Shaping a nanobody against a high-potential iron-sulfur protein

An isoleucine in a surface loop forms the greasy centre of this site on the high-potential iron-sulfur protein from Betaproteobacteria. The binder is a 123-residue nanobody. All structures and changes in binding described here come from computation, not measurement.

Target sequence: MQTSRRQFMIVAASLASSAALLSKESQAAEMLSESDPTAQTLGYKENATKVDKAKFPKYQAGEACDNCSLYQGKAGAANGPCPIYAGKLVAAKGWCNAYVKKA

Starting nanobody: QVQLVETGGGLVQAGGSLRLSCVASGGDSRIIQMGWFRQAPGKERDFVAGIILNVDVTYYQDSVKGRFTISRDNAKNTVYLQMNSLKPEDTAVYYCKALYLSRDGDDPVGEVWGRGTLVTVSS

Numbering runs sequentially along each chain, not by an antibody scheme. That isoleucine, target I84, meets the binder's first two binding loops, CDR1 and CDR2, as well as CDR3. Every substitution is made in the binder, and each variant is compared with the working design, the best so far.

L99W enlarges a CDR3 leucine that rests on target P83 and I84. With this substitution, the binder is predicted to bind about as strongly. It docks differently, with the tryptophan against target K58, perhaps because the ring does not fit the original spot. The leucine stays.

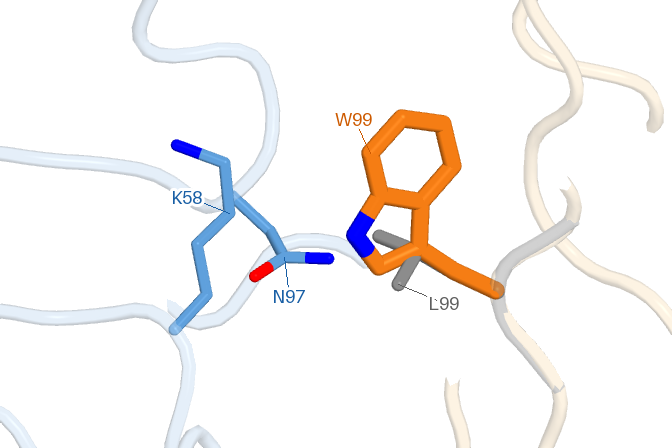
L99W near target K58 and N97, with the old binder laid onto the new pose, the old side chain gray, the new one orange and target residues blue. These views use one predicted model apiece and draw its polar contacts as dashes; the text counts only contacts that most of the models share.

Y59W replaces the CDR2 tyrosine lying against T38 in a target helix. There is reason to expect weaker binding. No reliable pose emerges, possibly because the wider ring is hard to seat against the helix, and the variant is dropped.

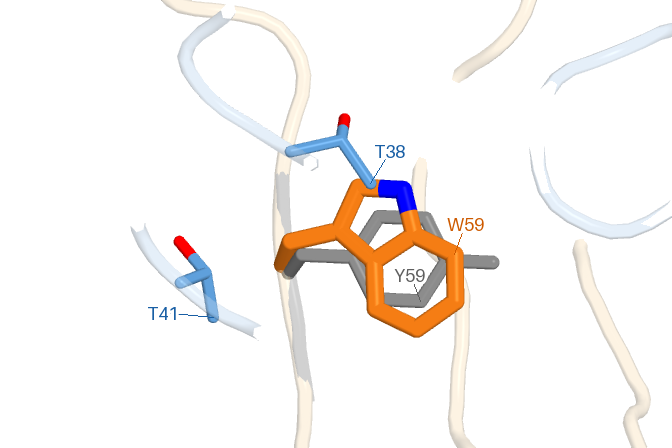
Y59W laid onto the earlier pose, beside target T38 and T41.

Y59P puts proline in place of the same tyrosine on target T38. The complex is predicted to form less readily, and its geometry is uncertain. Proline removes the aromatic face and may distort the strand, so tyrosine remains.

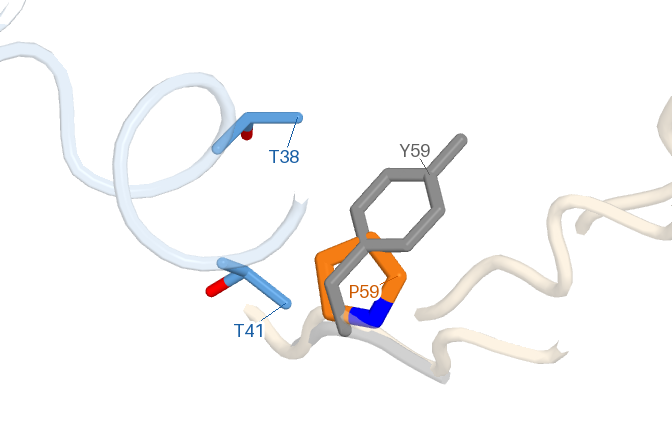
Y59P laid onto the earlier pose, beside target T38 and T41.

I32W+Q33W+V55H changes two CDR1 residues, which touch target L70 and I84 respectively, and a CDR2 valine against target K58 and N97. This binder is expected to bind less strongly and is set aside. It finds no dependable pose; three added rings may crowd the interface, though none can be singled out.

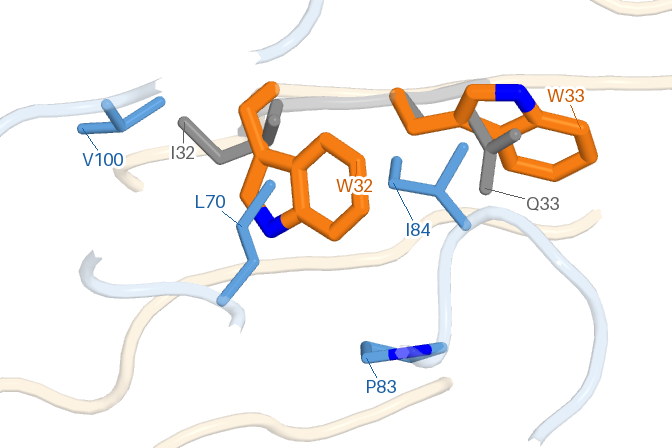
I32W and Q33W laid onto the earlier pose, with target L70, P83, I84 and V100.

R30G+I52P alters a CDR1 arginine that grazes target V100 and a CDR2 isoleucine seated on target I84 and A98. The calculation points to weaker binding, without a settled pose. Lost nonpolar packing or altered backbone flexibility could be responsible, and neither substitution is kept.

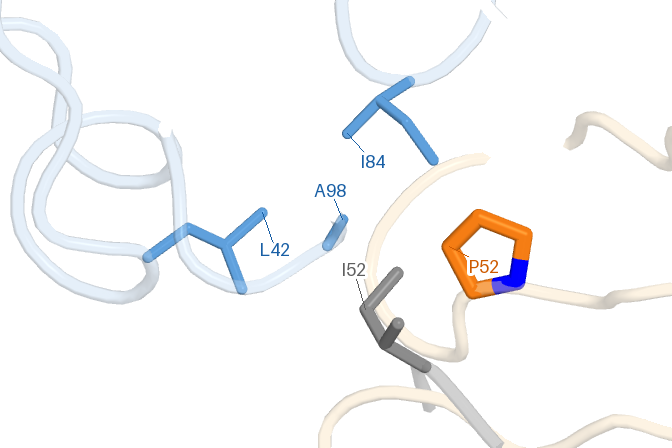
I52P with target L42, I84 and A98.

N54K+V55A changes neighbours in CDR2: the asparagine brushes target K58, A98, Y99 and V100, while the valine leans on target K58 and N97. The modelled complex forms less readily and has no clear arrangement. A positive charge near target K58 and a smaller packing surface are both plausible costs. The pair is discarded.

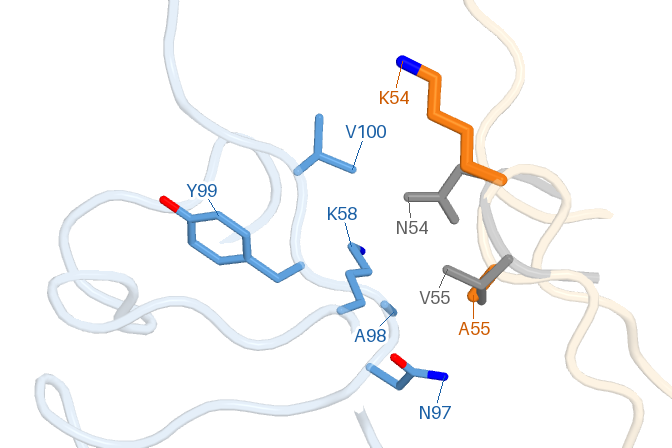
N54K and V55A laid onto the earlier pose, with target K58, N97, A98 and V100.

Q33P+L101K replaces the glutamine on target I84 and the CDR3 leucine on target S69 and L70. The binder is predicted to hold less strongly, and cannot be placed with confidence. Proline may strain CDR1, or lysine may bring a charge to a greasy contact. Both original residues stay.

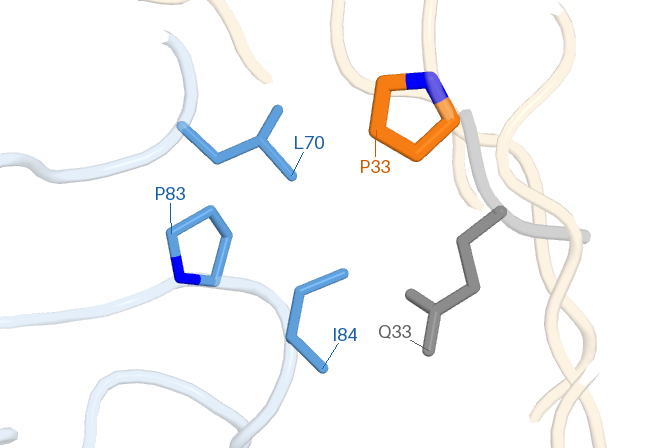
Q33P with target L70, P83 and I84.

L99V shortens the leucine on target P83 and I84. Here there is reason to expect stronger binding. Valine still meets target P83, while binder Q33 gains a hydrogen bond to the backbone of target I84, binder L101 reaches target V100, and binder V109 reaches target Q72. The smaller side chain probably lets its neighbours settle closer. This becomes the working design.

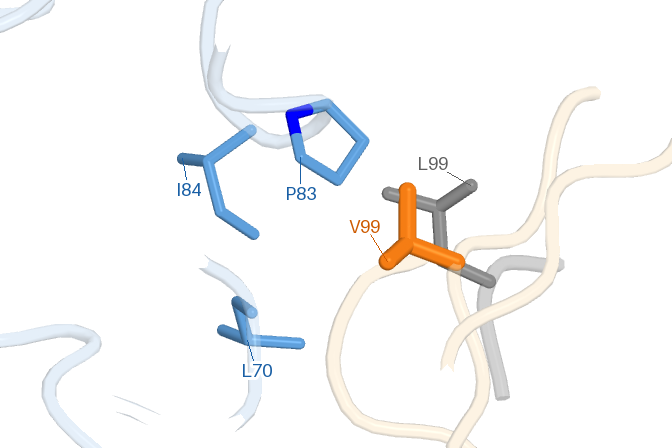
L99V with target L70, P83 and I84.

Q33D+N54F+E111V changes the glutamine now hydrogen-bonded to target I84, the asparagine skimming target K58 and A98 to V100, and a CDR3 glutamate just reaching target P83. The complex is predicted to form far less readily. With no trustworthy pose, the loss cannot be divided among the three, and the variant is dropped.

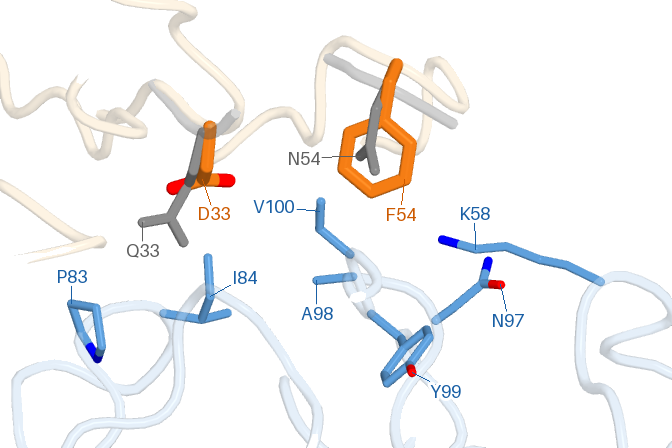
Q33D and N54F laid onto the earlier pose, with target K58, P83, I84 and V100.

I32V trims a methyl group from the isoleucine, which now contacts target L70 and V100. The binder is expected to bind about as strongly. Valine keeps target L70 but loses V100, and binder V109 slips off target Q72, suggesting that these outer contacts contribute little. Isoleucine is retained.

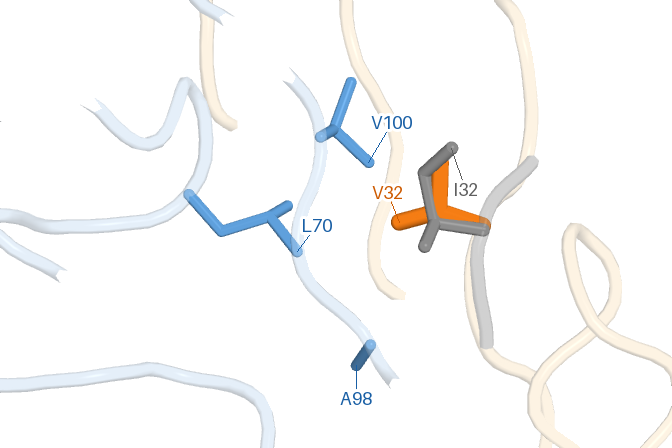
I32V with target L70, A98 and V100.

N54F+D107R pairs a change at the lightly touching CDR2 asparagine with a charge reversal at a CDR3 aspartate that has no lasting target contact. Modelling suggests much weaker binding and gives no firm pose. Phenylalanine is shared with an earlier large loss, but is not isolated here. Neither substitution is adopted.

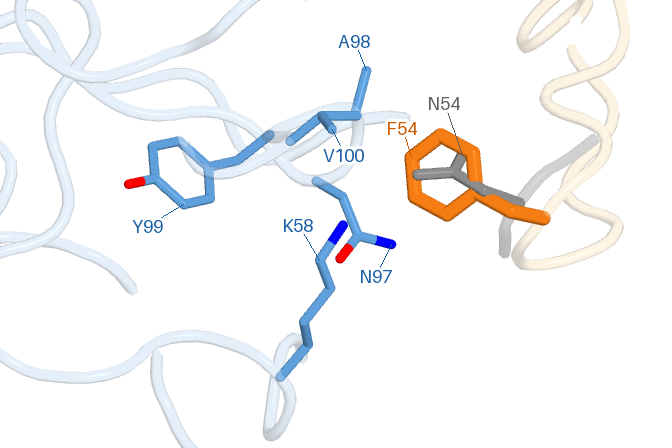
N54F laid onto the earlier pose, with target K58, N97, A98 and V100.

V55I+E111V lengthens the valine against target K58 and removes the charge grazing target P83. The computed complex forms more readily. Binder I55 lies on target N97, while V111 remains at the fringe of target P83. Better packing or the loss of an acid at the rim may help; the two are not tested apart. Both enter the working design.

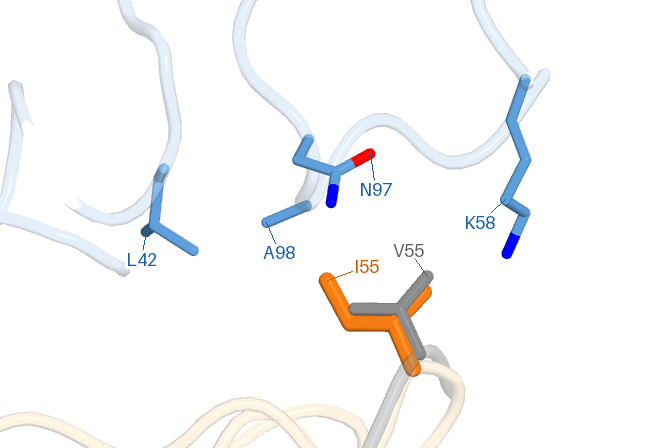
V55I with target L42, K58, N97 and A98.

N54F alone replaces the asparagine, now in faint contact with target K58 and V100. The binder is predicted to bind far less strongly, with no reliable pose, and N54 stays. This substitution could therefore account for both earlier losses that included it. So slight a contact hardly explains the result; asparagine may support the CDR2 turn, or the ring may lack room.

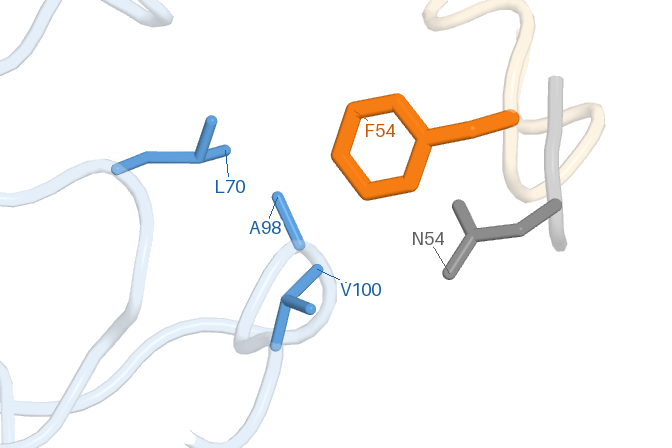
N54F with target L70, A98 and V100.

I55H exchanges the isoleucine on target N97 for a polar ring. There is reason to expect much weaker binding. Yet histidine contacts target K58 and N97, hydrogen-bonding to the former and to the backbone of the latter. These contacts do not explain the loss, although the bonds may fail to repay the cost of stripping water from polar groups. Isoleucine remains.

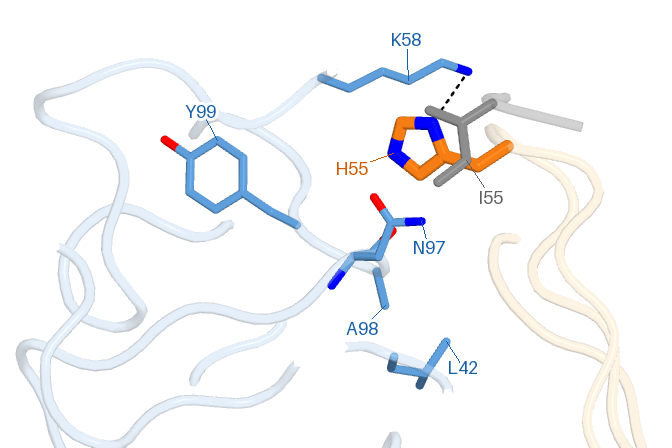
I55H with target L42, K58, N97 and A98.

Q33E gives a negative charge to the glutamine that rests on target I84 and bonds to its backbone. The complex is predicted to form more readily. Glutamate keeps the packing but not the hydrogen bond, and binder Y59 gains contact with target L42 as binder I52 loses it. The cause of the gain is unclear, though glutamate preserves glutamine's reach, unlike aspartate. E33 joins the working design.

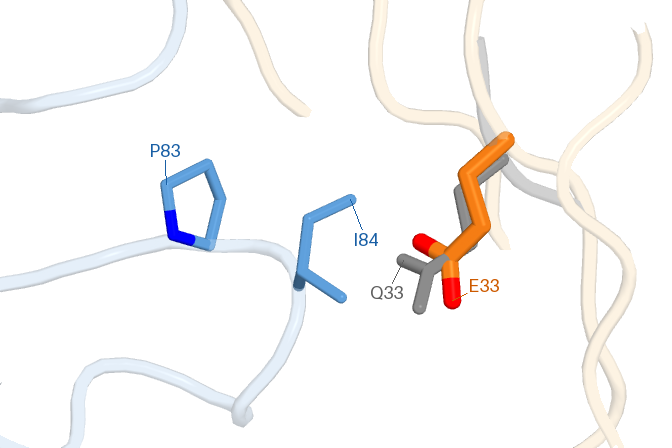
Q33E with target P83 and I84.

I32V+N54F+P108R shortens the isoleucine on target L70 and V100 and changes two residues currently without steady target contact, in CDR2 and CDR3. This binder is expected to bind far less strongly and is discarded. No convincing pose appears, and N54F is the likeliest cause, given its effect alone.

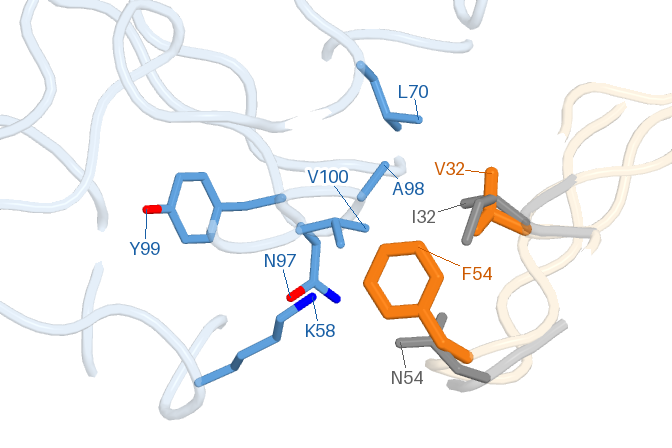
I32V and N54F laid onto the earlier pose, with target K58, L70, A98 and V100.

Y59H+K97I+L101V alters the tyrosine spanning target T38, T41 and L42, a CDR3 lysine hydrogen-bonded to the backbone of target P83, and the leucine on target S69 and L70. The prediction is for much weaker binding, with the pose unresolved. Isoleucine cannot make lysine's bond, and the other two side chains shrink, so any of the three could matter. None is kept.

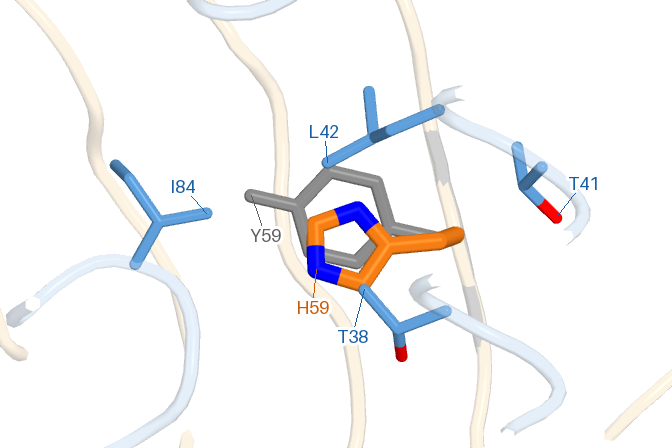
Y59H laid onto the earlier pose, with target T38, T41, L42 and I84.

I32V, on the current working design, again trims the residue touching target L70 and V100. The modelled complex forms about as readily. Valine again holds only target L70, which seems to be the more useful contact. The working design is unchanged.

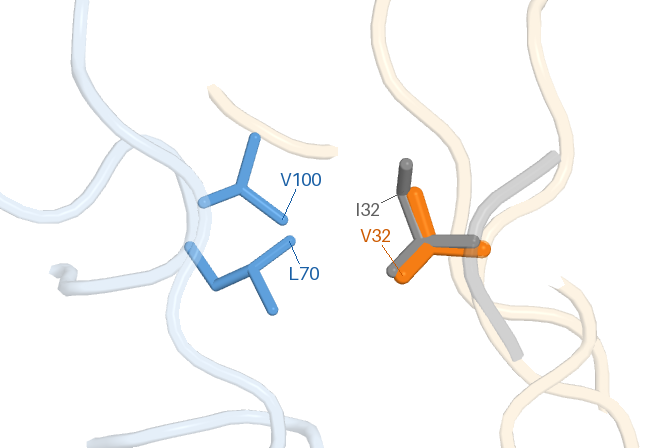
I32V with target L70 and V100.

D28N+T58A+P108R changes a CDR1 aspartate and a CDR3 proline, both without persistent target contact, and a CDR2 threonine that brushes target T41. The binder is predicted to bind more strongly. The new residues remain just as peripheral, but binder I52 regains target L42. A shift in loop shape or net charge may be at work, with no single substitution identifiable as the cause. All three are kept.

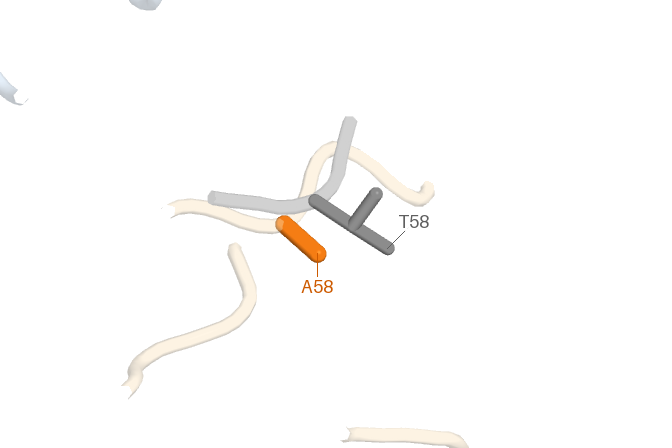
T58A, with no target residue close enough to be drawn.

The best design overall thus carries D28N+Q33E+V55I+T58A+L99V+P108R+E111V. Its interface is modelled with confidence, and its predicted binding is far stronger than that of the starting nanobody.

Final nanobody: QVQLVETGGGLVQAGGSLRLSCVASGGNSRIIEMGWFRQAPGKERDFVAGIILNIDVAYYQDSVKGRFTISRDNAKNTVYLQMNSLKPEDTAVYYCKAVYLSRDGDDRVGVVWGRGTLVTVSS

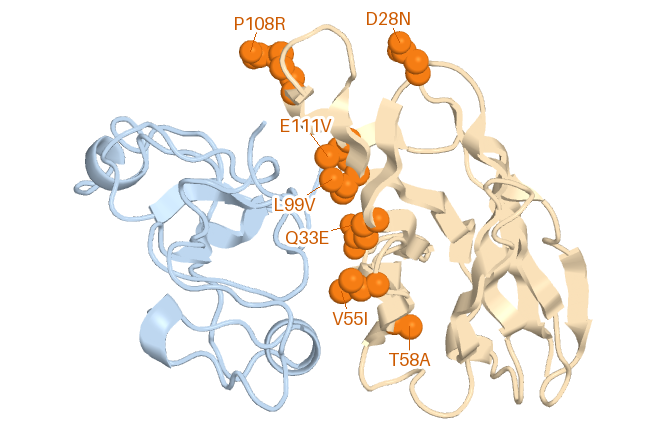
The whole final complex, with the target pale blue, the binder pale orange and side chains that differ from the start as orange spheres.

The predictions favor a largely nonpolar face of moderately sized side chains. Around target P83 and I84, they favor a compact valine at binder position 99 and glutamate at 33, with binder I52 bridging target L42, I84 and A98. Binder K97 donates a hydrogen bond to the backbone of target P83, and framework F37 covers target A86, though neither is tested alone. Target L70 takes aliphatic partners: binder L101, V109 and either isoleucine or valine at 32. The target helix bearing T38, T41 and L42 suits tyrosine at binder position 59, with binder V57 alongside, and target N97 suits isoleucine at 55.

The predictions disfavor phenylalanine at binder position 54, histidine at 55, and tryptophan or proline at 59. Combinations that put proline or several large rings into the contact loops also fare poorly. At this site, an added hydrogen bond does not guarantee stronger predicted binding, and a residue that scarcely meets the target is not necessarily free to change.